The target was a DUF211 domain-containing protein from the TACK group of archaea; the sequence used may represent a single domain.

Target sequence: MSSRKPSIKRILLDVLKPREIPTIEISKKICEIDGISNVTVVVTEVDARTETLKVTIRGEDICYEKVASTLQEGGCVVRSVDEVEVGMQ

Starting antibody Fv: VH: EVQLVQSGAEVKKPGSSVKVSCKASGGTFSNYRFSWVRQAPGQGLEWMGVIFPLLGSTNYAQKFQGRVTITADESTSTAYMELSSLRSEDTAVYYCARDPYLASEDLTVYWGQGTLVTVSS VL: NFMLTQPHSVSESPGKTVTISCTRSSGNIEDYYVQWYQQRPGSAPTTVIYENSERASGVPDRFSGSIDSSSNSASLTISGLKTEDEADYYCQSYGTWNRPNVFGGGTKLTVL

Structure prediction before any mutation:
């Protein structure tokens, strides 16, 4: 009867990125996933070999598994999911 | 100290497969990623693909998609590249290269000595 | 996808300075780290420059790397040329997820 169901509207990820991948490429690659409308990436720490990112992903019915697998194809490590926003429809 | 030692030269017939090994020493194997690069006689360097042993993920150049398989064995600190359906134009020296990834004292790319694969009919 | 274009060959006398260019066809050169490799005949490549301008361990300070945004290119500069610098030199950079590594065509350096 009801057509309403929970959908992930926003996720904040803590991501460890290899040095060779530009931050812009990560943002574009995630944004190409169906259901994602906006990606914001903030570099919070830089060391000799990696960068630590806070990645905010916005959209409708975001599929975390697709986001995680996309990041892993590029060699990124998802260390934690720091925030999740869920809403109806 | 850092060494990438590859398996020996091979002579292959068209249509067969070859599997080249690359044993890495000097560092924690899963902190790195490993690329395979080939060089045909008198030609430049051609990237074939990469493996991230920590994640088990790979990325292949489109030219080799479907013919190349790159694997890694952490217990032996060895990366492998297998190229199938060999043709004469696959005659080349095949190199492995170790890139920094998560942690390293040295940010340099290190190269194996190369493995000559000759494909002749 | 993109290409990295290098001159086929360059030559210069001992003691002089040479610059090898590496021009990126699409995407901004500043957004993608550039490596430079040296390859002597019969040998594997070795790294001379990583991350645009950082010298690999053991590489003399007469080797330097730079980026020029206006021409969308990277450069390897070798000052005080020595005969042992005679080799092939390759630039390498990165691109999209499915083609993360691209090599330039290589430059043969002759020291006359």
């Amino acid at each position: 009867m009801s057509s309403r169901k929970p959908s992930i509207k926003r996720i904040l990820l803590d991501v460890l990125k290899p040095r060779e991948i530009p931050t812009i490429e990560i943002s574009k690659k995630i944004c190409e996933i169906d259901g994602i409308s906006n990606v914001t990436v903030v570099v919070t720490e830089v060391d000799a070999r990696t960068e630590t990112l806070k990645v905010t992903i916005r959209g409708e019915d975001i599929c975390y598994e697709k986001v995680a697998s996309t990041l892993q194809e590029g060699g990124c490590v998802v260390r934690s999911v720091d925030e999740v926003e869920v809403g109806m429809q | 100290e850092v060494q990438l030692v590859q398996s020996g030269a091979e002579v292959k017939k068209p249509g067969s497969s070859v599997k080249v090994s690359c044993k890495a020493s000097g560092g924690t194997f899963s902190n790195y990623r490993f690329s395979w690069v080939r060089q045909a006689p008198g030609q430049g360097l051609e990237w074939m693909g990469v493996i991230f042993p920590l994640l088990g993920s790979t990325n292949y150049a489109q030219k080799f998609q479907g013919r190349v398989t790159i694997t890694a064995d952490e217990s032996t600190s060895t990366a492998y590249m297998e190229l199938s359906s060999l043709r004469s134009e696959d005659t080349a020296v095949y190199y492995c290269a170790r890139d920094p990834y998560l942690a390293s004292e040295d940010l340099t790319v290190y190269w194996g000595q190369g493995t000559l694969v000759t494909v002749s009919s | 996808n993109f290409m990295l274009t290098q001159p086929h060959s360059v030559s210069e006398s001992p003691g002089k300075t040479v610059t090898i260019s590496c021009t990126r066809s699409s995407g901004n050169i500043e957004d993608y780290y550039v490596q430079w490799y040296q390859q002597r005949p019969g040998s594997a490549p070795t790294t001379v420059i990583y991350e645009n301008s950082e010298r690999a361990s053991g590489v003399p300070d007469r080797f330097s790397g730079s980026i020029d945004s206006s021409s969308n290119s990277a450069s390897l500069t070798i000052s005080g040329l020595k005969t042992e610098d005679e080799a092939d030199y390759y630039c390498q950079s990165y691109g999209t997820w499915n083609r993360p590594n691209v090599f330039g065509g290589g430059t043969k350096l002759t020291v006359l």

The site comprised helical residues (Glu25, Ile26, Lys29, Thr70 and Gln72 to Gly74), strand residues (Leu16, Pro18, Thr50 and Val77) and loop residues (Arg19 to Pro22, Arg49, Gly75 and Cys76). Target residues carry no prefix here, whereas antibody residues are marked H: (heavy) or L: (light) and numbered sequentially along each chain.

All structures and changes in binding were computed, and none was checked by experiment. Each mutant was built from and compared with the reference, the best design up to that point.

## Mutant 1

H:Phe52→Ser + H:Leu102→Trp was predicted to weaken binding. The pair removed an aromatic ring from CDR-H2 and added a larger one to CDR-H3. Neither the starting design nor the mutant could be placed reliably on the target, so contacts offered no explanation.

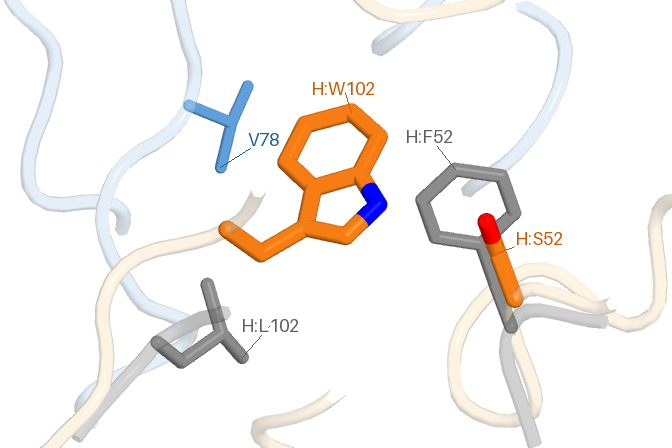
H:Phe52→Ser + H:Leu102→Trp with target Val78, the earlier binder overlaid on the new pose, showing old side chains in gray, new ones in orange and the target in blue. Throughout, dashed lines are the polar contacts of just the one model drawn; the text goes by what most predictions agree on, which may be fewer bonds.

## Mutant 2

The calculation disfavored H:Tyr101→Lys + H:Leu107→Gln. Two largely hydrophobic CDR-H3 side chains became charged or polar, possibly costing packing surface, although the binding mode was uncertain before and after.

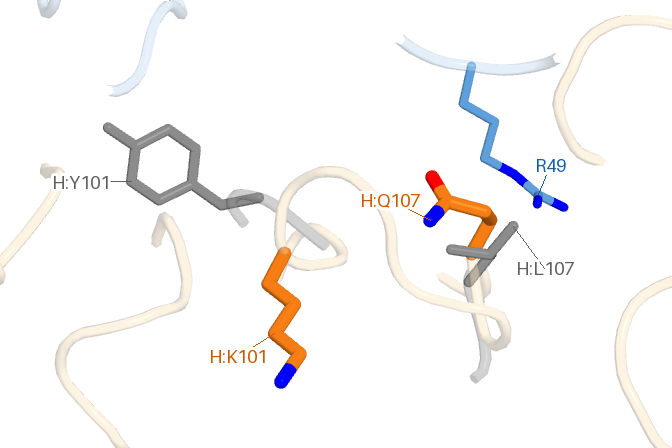
H:Tyr101→Lys + H:Leu107→Gln in an overlay with target Arg49.

## Mutant 3

With L:Trp97→Asp, predicted binding was weaker. A small carboxylate replaced the broad indole ring in CDR-L3, but neither model was dependable enough to show what the ring had contributed.

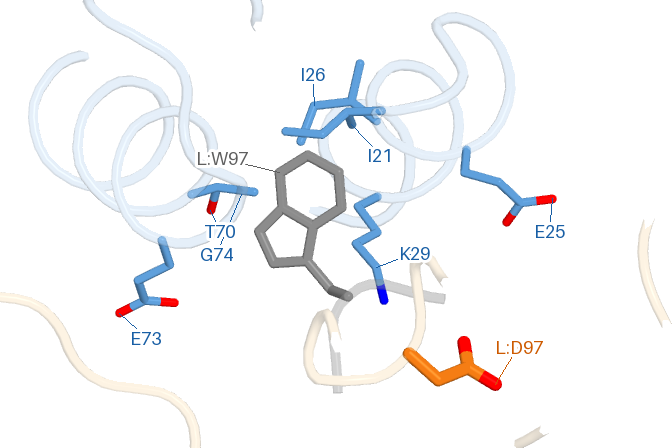
L:Trp97→Asp with target Ile21, Glu25, Ile26, Lys29, Thr70, Glu73 and Gly74.

## Mutant 4

H:Leu102→Met was predicted to destabilize the complex. This CDR-H3 side chain stayed hydrophobic while becoming unbranched and more flexible. With the docking still uncertain, the cause could not be traced.

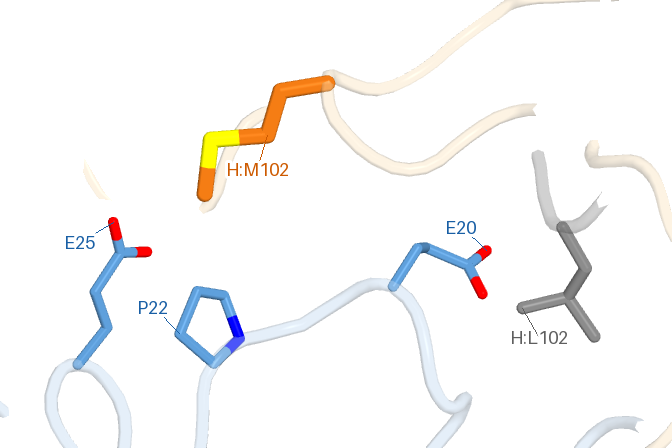
H:Leu102→Met in an overlay with target Glu20, Pro22 and Glu25.

## Mutant 5

After H:Glu105→Lys, a charge reversal in CDR-H3, the modelled interaction got weaker. There were no trustworthy contacts to interpret, and the starting design remained the reference.

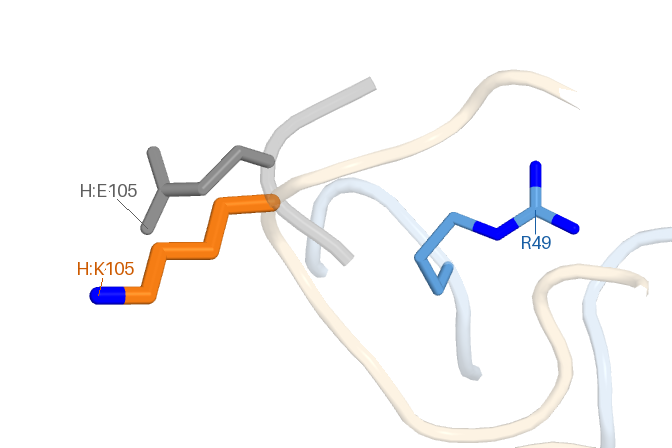
H:Glu105→Lys with target Arg49.

## Mutant 6

H:Phe52→Tyr was predicted to strengthen binding, and this mutant became the reference. The antibody now adopted a defined orientation, with the CDR-H2 tyrosine lying against Gly74 and Gly75. Glycines leave the backbone accessible to a flat ring. Because phenylalanine also has such a ring, the added hydroxyl may have suited this partly polar surface, although no hydrogen bond from it was identified.

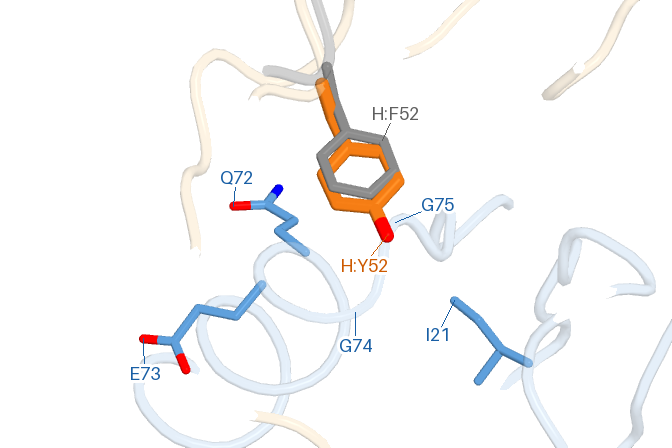
H:Phe52→Tyr with target Ile21 and Gln72 to Gly75.

## Mutant 7

H:Tyr52→Ile + H:Leu55→Asn was strongly disfavored by the calculation. In the reference, H:Tyr52 covered the two glycines, while its CDR-H2 neighbor H:Leu55 rested against Gln72 and Gly75. The mutant no longer docked convincingly. Losing the ring, making the neighbor polar, or both could have disrupted this patch.

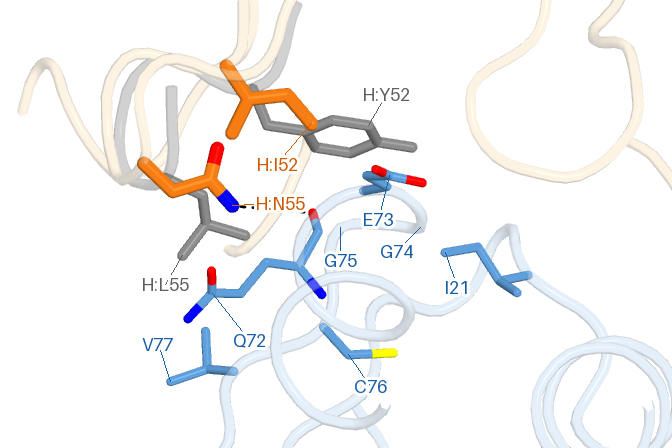
H:Tyr52→Ile + H:Leu55→Asn with target Ile21 and Gln72 to Val77.

## Mutant 8

For H:Tyr52→Gln, predicted binding was much weaker. The contact with Gly74 and Gly75 gave way to an uncertain binding mode. Since both glutamine and phenylalanine fell short of tyrosine, the position appeared to need a ring and a polar group together.

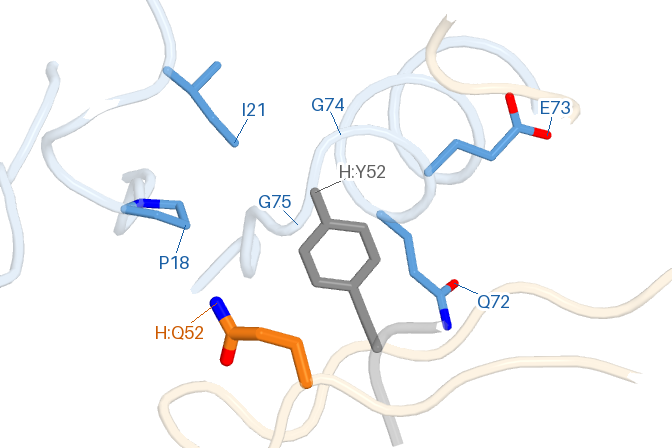
H:Tyr52→Gln with target Pro18, Ile21 and Gln72 to Gly75.

## Mutant 9

L:Trp97→Asp, now on the H:Tyr52 background, was predicted to destabilize the complex greatly. The tryptophan had nestled among Ile21, Glu25, Ile26, Lys29, Thr70, Leu71, Glu73 and Gly74 and hydrogen-bonded to the Thr70 backbone. The mutant could not be positioned with confidence. Aspartate was probably too small for this pocket, and its charge may have been repelled by the glutamates.

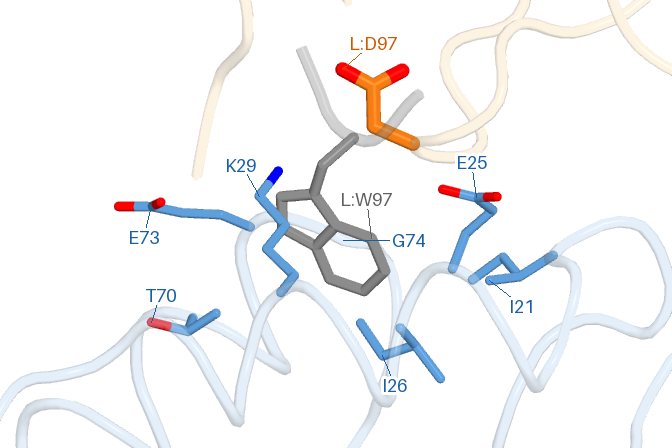
L:Trp97→Asp with target Ile21, Glu25, Ile26, Lys29, Thr70, Euro-free Glu73 and Gly74.

## Mutant 10

With L:Trp97→Asn, the modelled interaction got much weaker. No reliable arrangement replaced the tryptophan's pocket contacts. Asparagine resembles aspartate in size but is neutral, so loss of the indole explained both results better than charge repulsion alone.

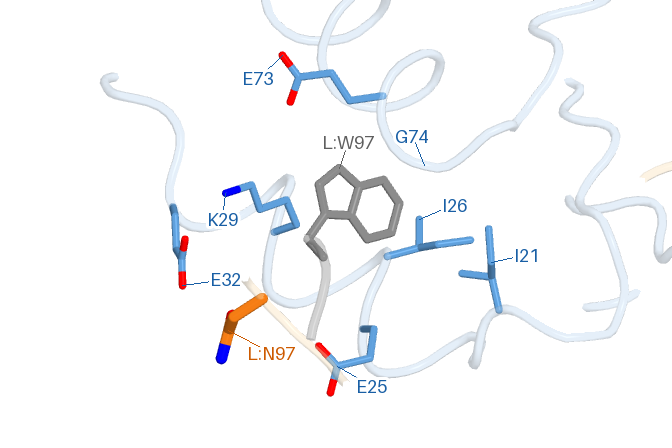
L:Trp97→Asn in an overlay with target Ile21, Glu25, Ile26, Lys29, Glu32, Glu73 and Gly74.

## Mutant 11

H:Ser57→His + H:Ala103→Tyr left predicted binding essentially unchanged and was not retained. In CDR-H2, histidine contacted Glu73 as well as Gln72 but lacked the serine's hydrogen bond to the Gln72 backbone. In CDR-H3, alanine had only grazed Arg49, whereas tyrosine lay against Leu16. H:Leu102 also gained contact with Pro18, Thr50 and Val77, while H:Tyr52 lost Gly74. These gains and losses may have offset each other.

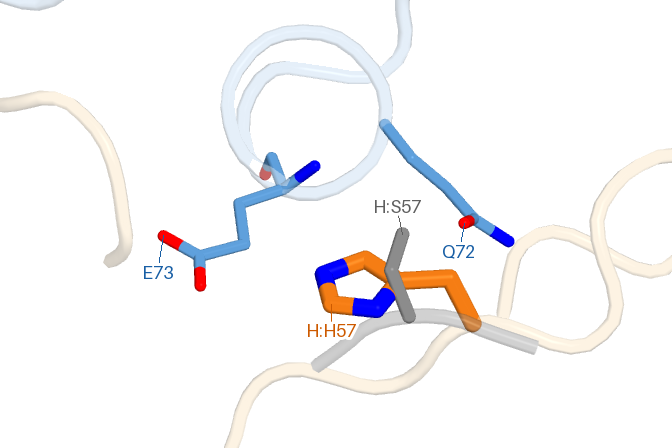
H:Ser57→His with target Gln72 and Glu73.

## Mutant 12

H:Tyr52→Ile + L:Asn28→Asp was predicted to weaken binding sharply, and the antibody's placement became uncertain. L:Asn28 in CDR-L1 had made no persistent target contact. Removal of the ring from Gly74 and Gly75 was therefore the likelier cause, though the mutations were not tested separately.

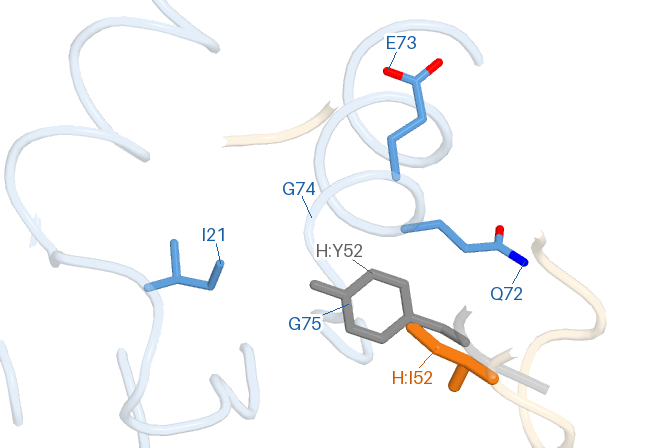
H:Tyr52→Ile with target Ile21 and Gln72 to Gly75.

## Mutant 13

H:Pro100→Lys was heavily disfavored by the calculation. The proline had merely brushed Glu20, yet the mutant lacked a well-defined binding mode. So slight a contact did not explain the loss; proline may instead have held CDR-H3 in a shape that positioned its neighbors.

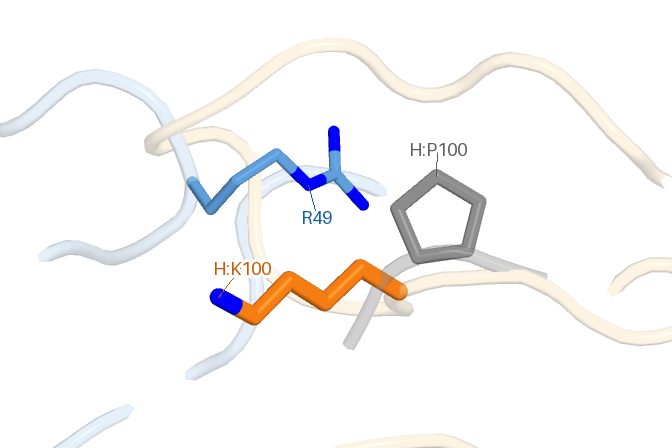
H:Pro100→Lys in an overlay with target Arg49.

## Mutant 14

H:Glu105→Asp + L:Glu51→Asp was predicted to stabilize the complex, and both mutations joined H:Tyr52 in the reference. Each shortened an acidic side chain that had lacked a consistent target partner. L:Asp51 in CDR-L2 formed a salt bridge with Arg49, whereas H:Asp105 still had no such partner. H:Leu102 also gained contact with Pro18 and Thr50. A better-placed carboxylate beside Arg49 was a plausible explanation, but an indirect effect of H:Asp105 on CDR-H3 could not be excluded.

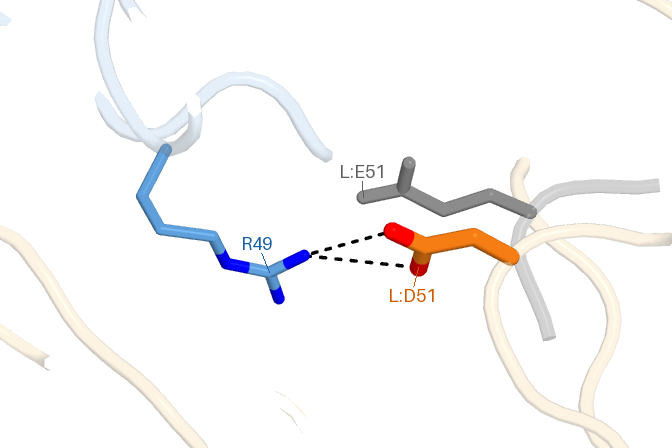
L:Glu51→Asp with target Arg49.

## Mutant 15

With L:Arg99→Asn, predicted binding was stronger, and the mutation was carried forward. Neither side chain at this CDR-L3 position engaged the target consistently, and nearby L:Trp97 lost contact with Ile21 and Leu71. The contacts thus did not account for the gain, which may have reflected altered loop shape or removal of a positive charge.

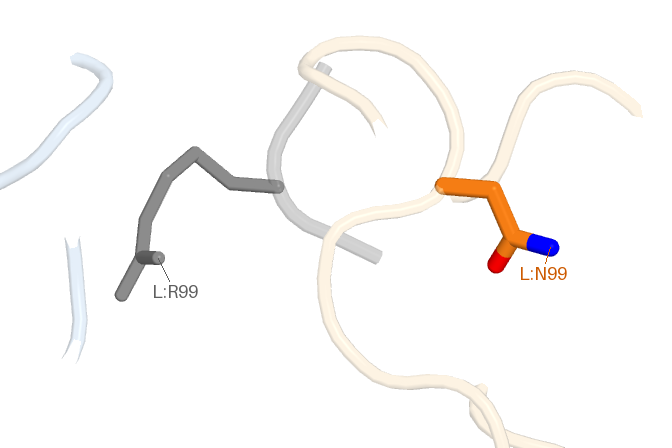
L:Arg99→Asn in an overlay, with no target residue near enough to be drawn.

## Mutant 16

After H:Arg33→Asn + L:Asp31→Trp, the modelled interaction got far weaker. H:Arg33 in CDR-H1 had lain against Glu20 and formed a salt bridge with it. Asparagine offered only a hydrogen bond, and the acidic H:Asp99 now sat close to Glu20. In CDR-L1, a marginal contact between L:Asp31 and Pro22 gave way to tryptophan resting on Ile24. Trading attraction for repulsion at Glu20 probably contributed, though neither mutation was isolated.

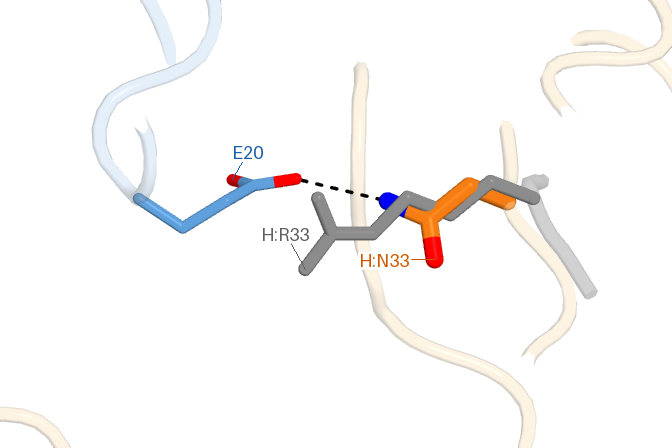
H:Arg33→Asn with target Glu20.

## Mutant 17

H:Tyr52→Leu + L:Trp97→Phe was predicted to destabilize the complex severely. In the reference, H:Tyr52 covered Gly74 and Gly75, while L:Trp97 contacted Ile26, Lys29, Thr70, Glu73 and Gly74 and hydrogen-bonded to Glu73. The mutant had no dependable orientation. Both replacements were smaller and lacked side-chain hydrogen bonding, suggesting that hydrophobicity alone was insufficient at one or both positions.

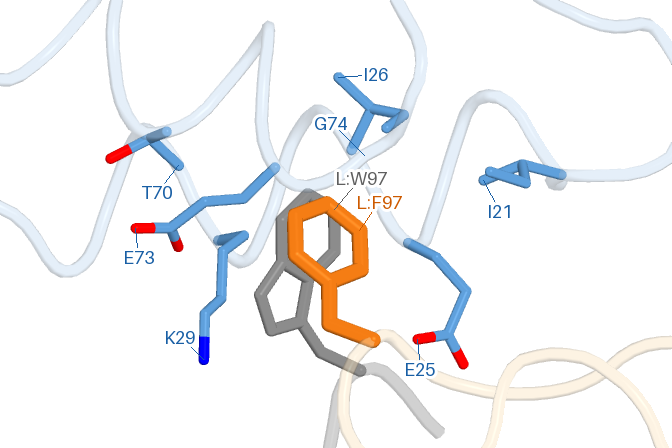
L:Trp97→Phe with target Ile21, Glu25, Ile26, Lys29, Thr70, Glu73 and Gly74.

## Mutant 18

For L:Tyr32→Lys, predicted binding was much weaker. The CDR-L1 tyrosine had rested on Pro22 and hydrogen-bonded to Glu25. Lysine still touched Pro22, contacted Glu20 and bonded to its backbone, while L:Trp97 gained contact with Ile21 and Glu25. These additions apparently could not replace a rigid ring against proline and a hydroxyl directed at Glu25.

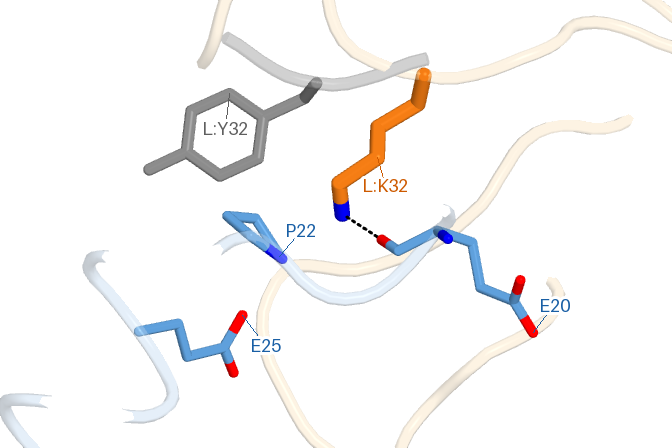
L:Tyr32→Lys with target Glu20, Pro22 and Glu25.

## Final design and target preferences

The best design was mutant 15, carrying H:Phe52→Tyr + H:Glu105→Asp + L:Glu51→Asp + L:Arg99→Asn. Its predicted binding was far stronger than that of the starting design, and its interface was modelled with moderate confidence.

Final sequence: VH: EVQLVQSGAEVKKPGSSVKVSCKASGGTFSNYRFSWVRQAPGQGLEWMGVIYPLLGSTNYAQKFQGRVTITADESTSTAYMELSSLRSEDTAVYYCARDPYLASDDLTVYWGQGTLVTVSS VL: NFMLTQPHSVSESPGKTVTISCTRSSGNIEDYYVQWYQQRPGSAPTTVIYDNSERASGVPDRFSGSIDSSSNSASLTISGLKTEDEADYYCQSYGTWNNPNVFGGGTKLTVL

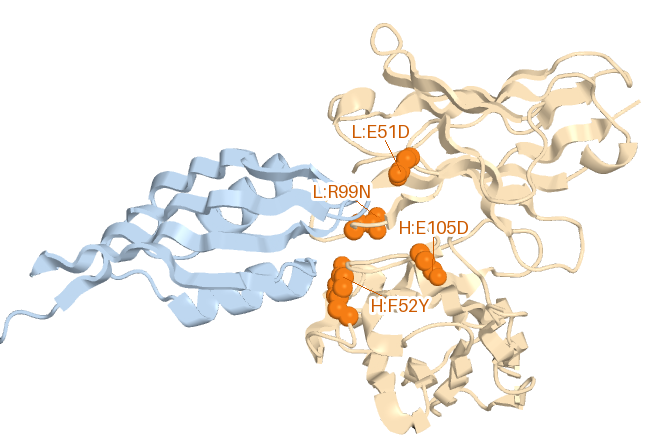
The final complex, with the target in pale blue, the antibody in pale orange and side chains that differ from the start as orange spheres.

The predictions most clearly favored three aromatic residues: H:Tyr52 over Gly74 and Gly75, L:Trp97 between the helices bearing Ile26 and Thr70, and L:Tyr32 against Pro22 and Glu25. They also favored designs with complementary charges, H:Arg33 opposite Glu20 and L:Asp51 opposite Arg49, although that evidence came from paired mutations. H:Pro100 and L:Asn99 were preferred to the basic residues compared with them, despite little or no target contact.

The remaining interface was less directly tested. H:Leu55 and H:Ser57 met Gln72, and H:Tyr101 lay against Pro18 and hydrogen-bonded to the Gly75 backbone. H:Leu102, preferred to methionine in the starting design, contacted Leu16 and Thr50, while H:Leu107 met Arg49. L:Tyr33 rested on Arg19, and L:Tyr94 on Ile21, Pro22 and Glu25.

The calculations argued against replacing the three key aromatics with smaller or charged side chains, leaving Glu20 without a positive partner, or treating added contacts as evidence of improvement. They favored keeping those rings and making modest changes in side-chain length and polarity around them.